Editing a minibinder against a Lachnospiraceae acylphosphatase

The target is an acylphosphatase from Lachnospiraceae.

Target sequence: MNKKIRRRFCFKGHVQGVGFRYKTYYLAQKYNVTGWVQNEFDGSVTSEVQGDEVSVDLILQALFNDRYIRIDDMETKALPLEENERGFAMRN

Starting binder: MTVRIRRAEMDSETAKREYRRLAEKGKLSLTVGVAFIQFSRDDPELYEYFKRRYEEARRRRRRRRR

Co-folded model of the target and the binder:
């Protein structure tokens, strides 16, 4: 069983208006990952993702491989786990 | 700590040096490895360099799990 992790992301590029949040939500359901994704006023997308390290990695690969999403800049930071978190939310 | 990877900074020697620097500092997660692979995909040599190292790291994590 892989270690459970939590990471914060900030993605920049052509990441809003291209289905990024919906795809992240879909992938989170598929890989049983919790957290949230949110459009930011400055055009970036931020997200916190918690789950199995390989599952988180597969979500990232799928986002990078999407036909319409173009990620040009990624920040990431390890976070403490949220013990009681359930589900994955698309925030505004 | 926060790690930032940018597509605009993916030239061969700078990218390899940054990759090694992050590894030495213990900041080279699978997540960071994915970004290096994806941002280097227009440079076949660099892409293969990061892809191979990522796959090795992923195998090491699987072998350590029980």
């Amino acid at each position: 069983m892989n270690k459970k992790i939590r990471r914060r992301f900030c993605f920049k590029g052509h990441v809003q208006g291209v289905g990024f949040r919906y795809k992240t939500y879909y992938l989170a359901q598929k890989y049983n990952v919790t957290g949230w994704v949110q459009n930011e006023f400055d055009g970036s997308v931020t997200s916190e993702v918690q789950g199995d390290e390989v599952s988180v990695d597969l979500i990232l690969q799928a986002l990078f491989n999407d036909r319409y999403i173009r990620i040009d800049d990624m920040e990431t930071k390890a976070l403490p786990l949220e013990e009681n978190e359930r589900g994955f939310a698309m925030r505004n | 700590m926060t790690v930032r990877i940018r597509r605009a900074e993916m030239d061969s020697e700078t990218a390899k040096r940054e990759y090694r620097r992050l590894a030495e500092k213990g900041k080279l997660s699978l997540t960071v490895g994915v970004a290096f692979i994806q941002f280097s995909r227009d440079d076949p040599e660099l892409y293969e360099y990061f892809k191979r190292r990522y796959e090795e790291a992923r195998r090491r994590r699987r072998r350590r799990r029980r």

All structures and effects of sequence changes described here are computed predictions, not measurements.

Round 1 tries F39A/Y54W, which ranks far worse than the starting binder. Before the edits, F39 on the binder's second helix lies against target F64, I71, D72 and D73, while Y54 on its third helix hydrogen-bonds to target D57 and Q61. The variant cannot be placed reliably on the target. Trimming the phenyl ring to a methyl group plausibly leaves a hollow, but the tryptophan may share the blame. The starting binder remains the working design.

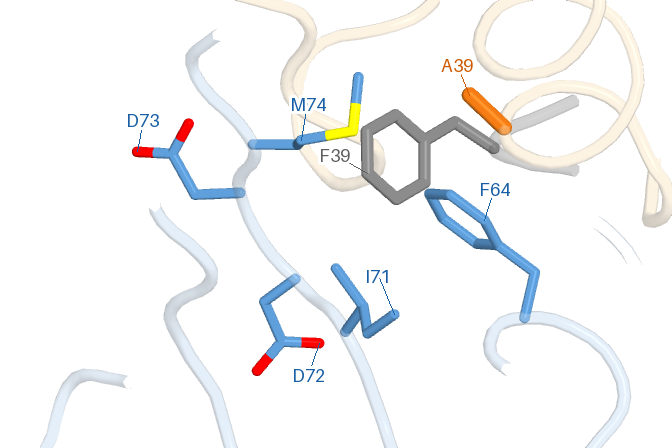
F39A beside target F64 and I71 to M74, with the old side chain gray, the new one orange and target residues blue. Dashes in these pictures mark polar contacts in a single prediction; some don't hold up in repeat predictions, and the text doesn't count them.

Round 2, M1D/R4Y, ranks about the same and is not kept. Binder position 1 only grazes the target either way. On the binder's strand, R4 forms salt bridges with target D73 and E75 but also sits near the positive target K12, whereas tyrosine simply rests against E75. Lost attraction and relieved repulsion may roughly cancel.

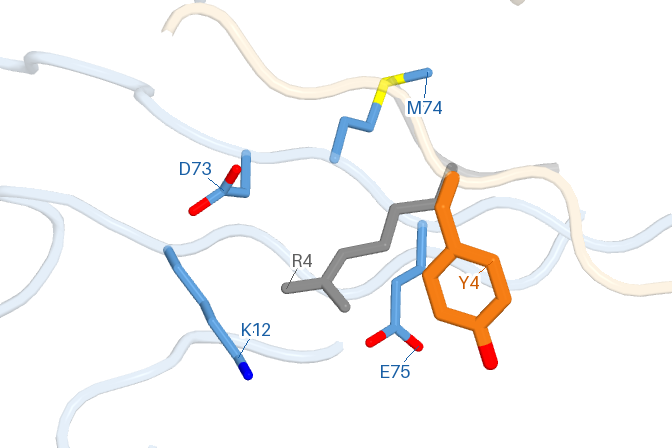
R4Y with target K12, D73, M74 and E75.

In round 3, F39W/Y54H is disfavored by the calculation and dropped. No dependable arrangement of the complex emerges, so there are no new contacts to read. Tryptophan may be too bulky beside target F64, or histidine too short to replace the tyrosine's hydrogen bonds.

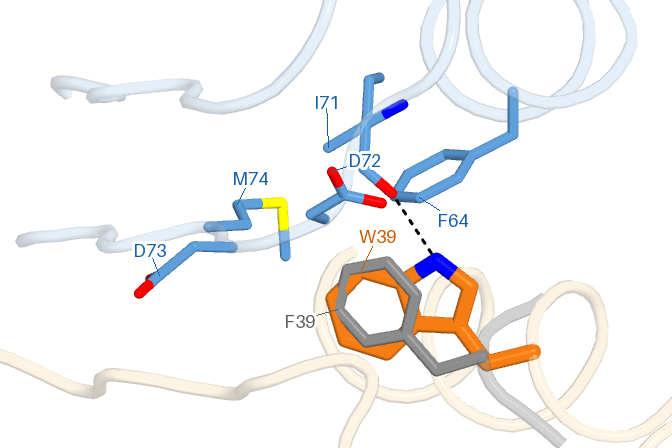
F39W next to target F64 and I71 to M74.

With V3I/V34L/R61V in round 4, the modelled interaction gets stronger, and this becomes the working design. Binder I3 keeps the backbone hydrogen bond to target T76. Binder L34 meets the same target residues as valine did, L60, Q61 and F64, and its longer side chain may fill that largely nonpolar patch better. R61V gives up a salt bridge to target E53, which is evidently dispensable in this combination. No single edit can be given the credit.

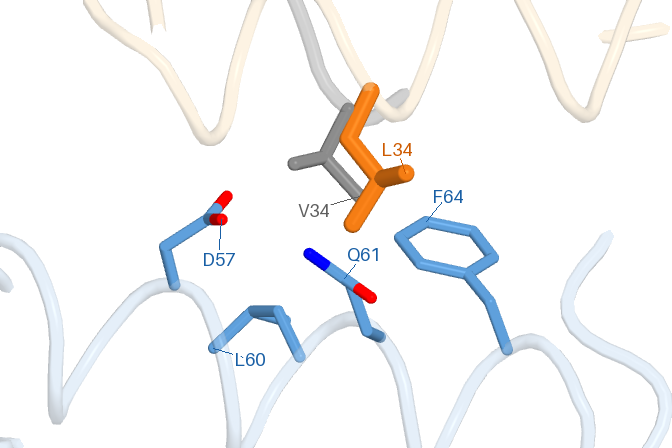
V34L among target D57, L60, Q61 and F64.

Round 5 brings E24R/T31D, which ranks far better and is carried forward. Binder position 24 has no lasting contact with the target before or after. Binder T31 lay against target F9, L60 and M74; the aspartate stays against F9, forms a salt bridge with target R7 and hydrogen-bonds to target T76. Giving a carboxylate both a countercharge and a hydrogen-bond donor is the likeliest source of the gain, although T31D is not tested alone. Elsewhere, binder R64 gains a salt bridge to target E53, and binder R6 loses one to target D73.

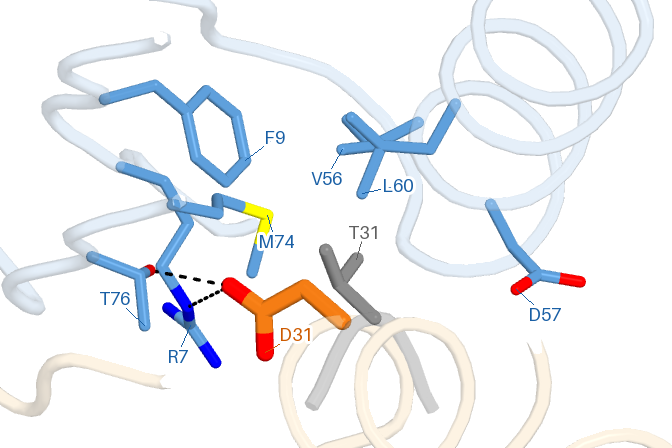
T31D and its target neighbors, including R7, F9, L60, M74 and T76.

The calculation favors I37A/E55R/R65A in round 6, and all three join the working design. Binder positions 37 and 55 make no consistent contact with the target. Binder A65 still touches target N2 and adds a backbone hydrogen bond to target M1, perhaps because a small side chain lets the helix end settle closer. Binder Q38 also gains a hydrogen bond to target N65, so some of the benefit may be indirect.

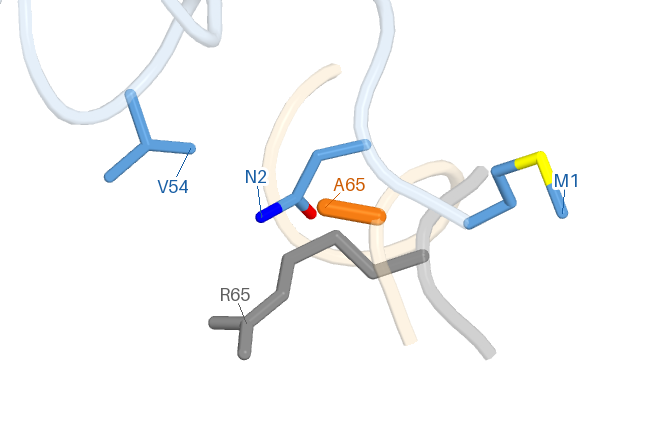
R65A near target M1, N2 and V54.

Round 7, M1R/R4F/L30A, ranks far worse and is discarded. Binder position 1 stays peripheral. F4 loses the arginine's salt bridge to target D73, A30 hardly reaches target D57 where leucine was packed, and binder T2 loses contact with target E75. Since an aromatic residue at position 4 is tolerated in round 2, the shortened side chain at 30 is a reasonable suspect, though the working design has changed since then.

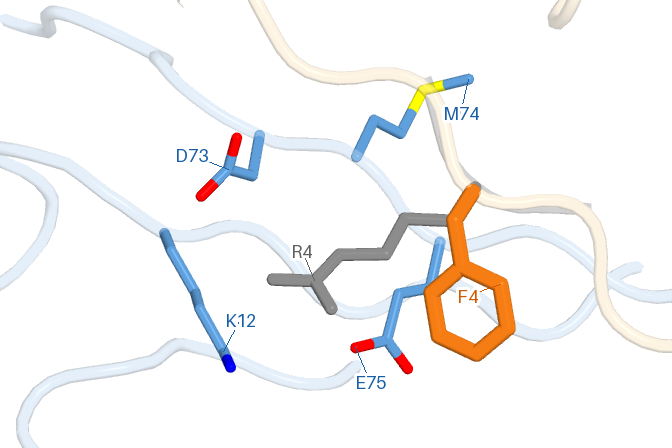
R4F with target K12, D73, M74 and E75.

In round 8, Q38E/F39L/Y54L leaves the ranking essentially unchanged and is not adopted. Binder E38 stays against target F64, with its hydrogen bond going to target Q61 instead of N65. Binder L39 covers less than phenylalanine but retains target F64 and D72. L54 loses the tyrosine's hydrogen bonds to target D57 and Q61, suggesting that they are not essential and that their loss alone may not explain rounds 1 and 3.

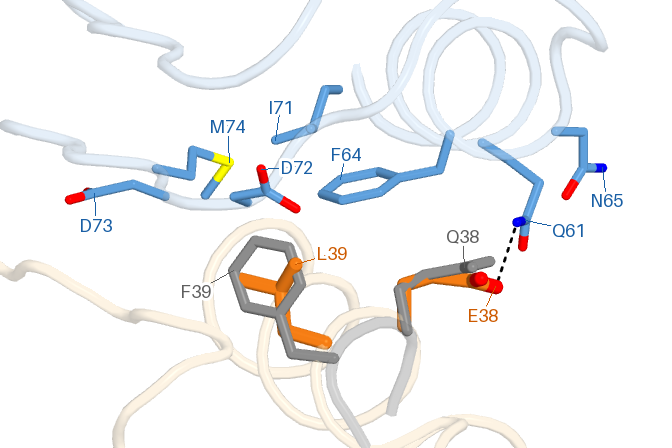
F39L and Q38E beside target Q61, F64, N65 and I71 to M74.

S12P/F39E/A65R makes the modelled interaction much weaker in round 9 and is rejected. The binder's placement becomes uncertain. Glutamate at 39 would put a negative charge beside the target's hydrophobic F64 and acidic D72 and D73, a poor match for either. However, proline could also disturb the binder's first helix, and A65R undoes an edit from round 6.

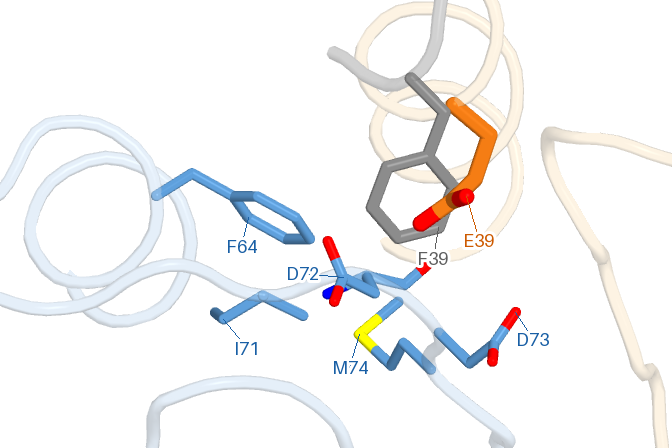
F39E next to target F64 and I71 to M74.

Round 10 tests L30R/R58M/R64F, which ranks worse, so the working design stands. Binder R30 trades packing against target D57 for a salt bridge to target E53. M58 loses the arginine's hydrogen bond to target Q61, and binder F64 finds no regular partner. Binder Q38, Y54 and V61 also lose contacts, and the new charge pair apparently cannot make up for these scattered losses.

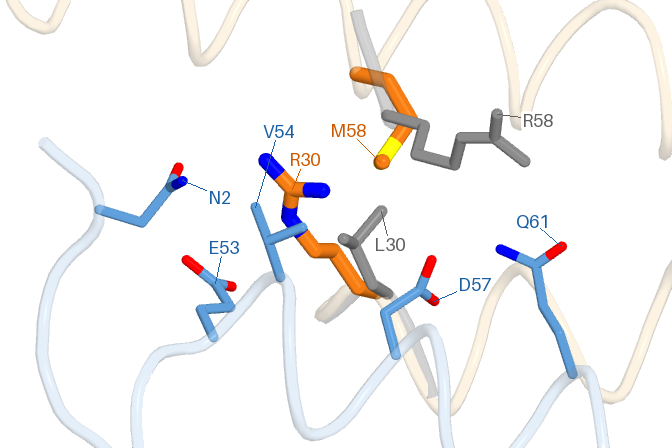
L30R and R58M with target N2, E53, V54, D57 and Q61.

Round 11, S29G/F39L, is neither favored nor disfavored and is left behind. Binder S29 only brushed target R7, so glycine gives up little. Leucine at 39 again holds on to target F64 and D72, which suggests that this position does not require an aromatic ring.

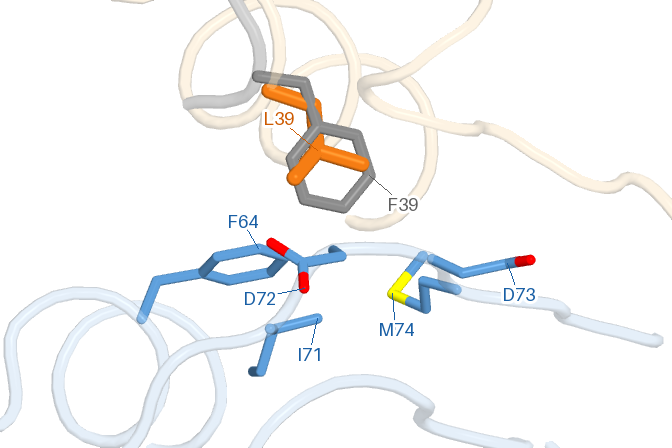
F39L beside target F64 and I71 to M74.

In round 12, R6N/A35L/A65F is strongly disfavored and set aside. Several contacts actually appear: binder N6 hydrogen-bonds to target D73, L35 reaches beyond target M74 to F64 and T76, and binder F65 touches target V54. But the backbone bond to target M1 disappears, and binder R7 loses its hydrogen bond to the target I71 backbone and its salt bridge to target D72. The larger side chains may be nudging the binder out of position.

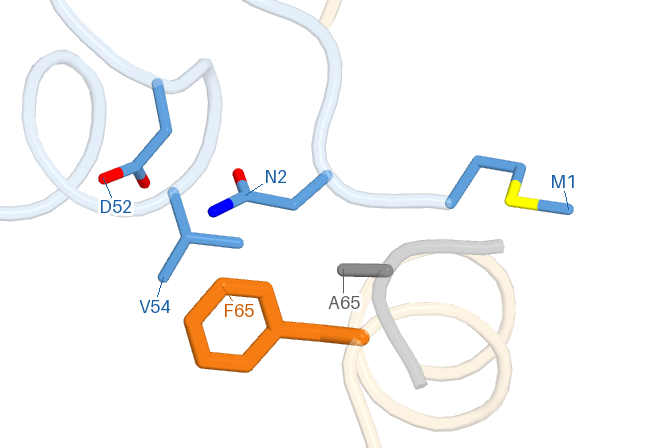
A65F near target M1, N2, D52 and V54.

I3V/L34Y/V61G ranks worse in round 13 and is not kept. Binder V3 preserves the backbone bond to target T76. Y34 retains the leucine's neighbors and hydrogen-bonds to target N65, but binder Q38 loses its own bond to that residue, so the tyrosine may merely displace it. Binder G61 loses the packing against target E53, and glycine also tends to destabilize helices.

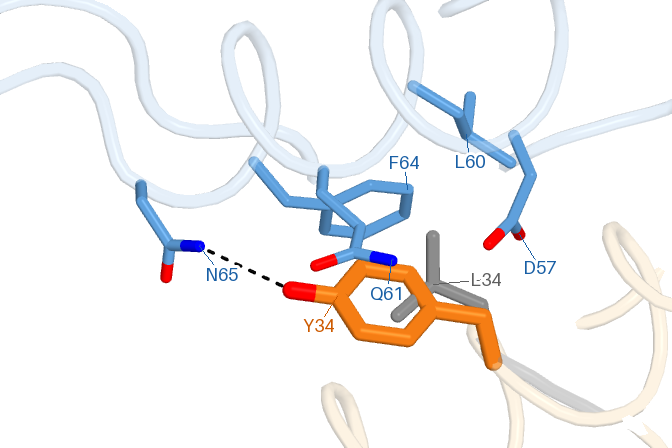
L34Y among target D57, L60, Q61, F64 and N65.

Round 14, Q38M/F39L, comes out about level with the working design, which stays as it is. Both new side chains lie against target F64. Methionine gives up the glutamine's hydrogen bond to target N65, while binder R41 gains one to the backbone of target F64. At position 38, covering that ring may matter more than any particular hydrogen bond.

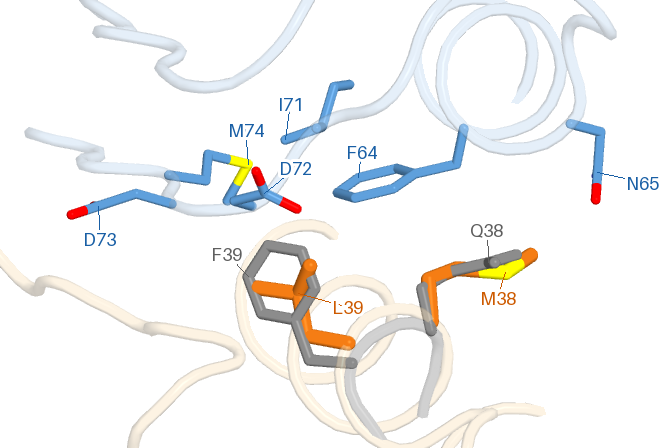
F39L and Q38M with target F64, N65 and I71 to M74.

With R6I/D31F/A35L in round 15, the modelled interaction gets far weaker, and the edits are dropped. The prediction offers no trustworthy placement. Phenylalanine cannot reproduce the polar bonds from binder D31 to target R7 and T76, and L35 may crowd target M74. A35L has now appeared in two large setbacks, though never by itself.

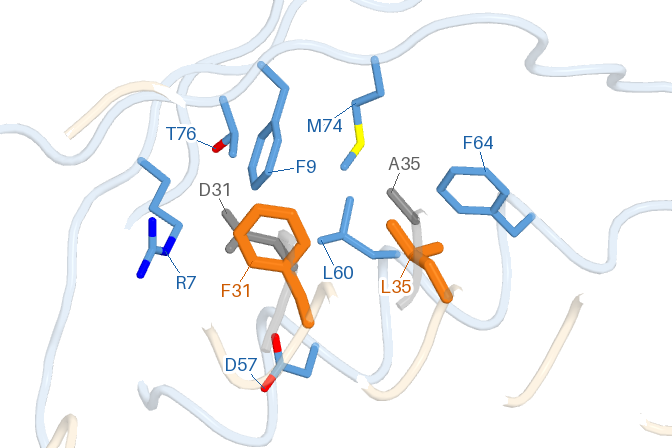
D31F and A35L with target residues including R7, F9, F64, M74 and T76.

Round 16, I3M/R4E/I5V, ranks far worse and is also dropped. In the working design, binder I3 and I5 pair through their backbones with target T76 and M74; where the variant sits is unclear. Glutamate at 4 would face the acidic target D73 and E75, making repulsion a plausible cause, although the flanking edits could also weaken the strand.

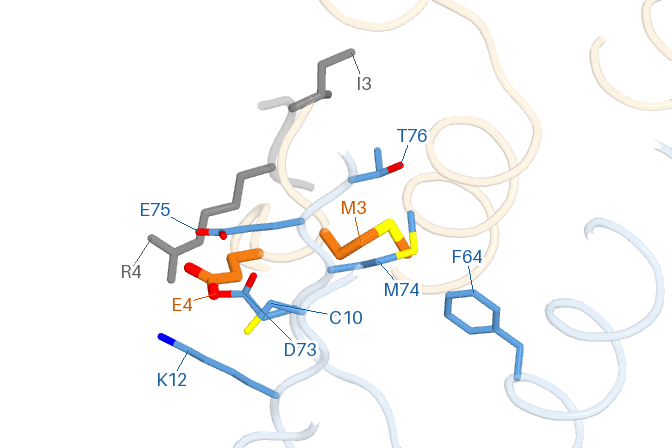
R4E and I3M, with the variant laid onto the working design's pose, near target residues including K12 and D73 to T76.

The calculation disfavors I3V/L34T/A65R in round 17, leaving the working design unchanged. Binder V3 again keeps its backbone bond. T34 adds a hydrogen bond to target D57 but offers less nonpolar surface to target L60 and F64. Binder R65 loses the backbone bond to target M1, and F39 slips off target M74. Both L34T and A65R could contribute.

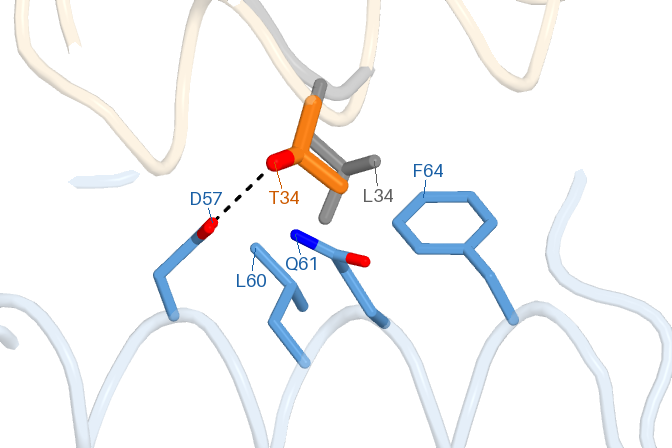
L34T among target D57, L60, Q61 and F64.

The best design overall is the one from round 6. It carries V3I/E24R/T31D/V34L/I37A/E55R/R61V/R65A, ranks far better than the start and has a confidently predicted interface.

Final binder: MTIRIRRAEMDSETAKREYRRLARKGKLSLDVGLAFAQFSRDDPELYEYFKRRYREARRRVRRRAR

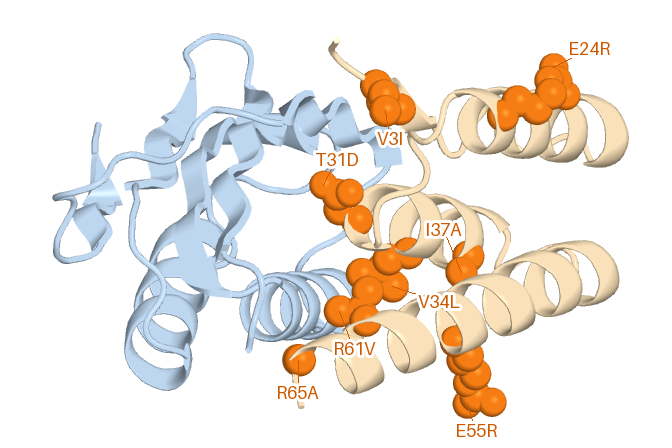
The final complex, with the target pale blue, the binder pale orange and side chains that differ from the start as orange spheres.

Against this target, the predictions favor a binder whose backbone at positions 3, 5 and 7 pairs with target T76, M74 and D72, alongside a helix covering target F9, L60, F64 and M74. On that helix they favor aspartate at 31, facing target R7 and T76, leucine at 30 and 34, and a small residue at 35. Position 39 suits a hydrophobic side chain such as phenylalanine or leucine, while 38 accepts glutamine, glutamate or methionine. On the binder's third helix, alanine at 65 goes with a backbone bond to the target's N-terminus, and Y54 appears replaceable by leucine.

Because the edits come in groups, the warnings are inferences. The predictions argue against an acidic residue at binder position 4 or 39, alanine or tryptophan at 39, alanine or arginine at 30, tyrosine or threonine at 34, and extra bulk at 31, 35 or 65. They also tend to disfavor new contacts that come at the cost of established packing or backbone hydrogen bonds.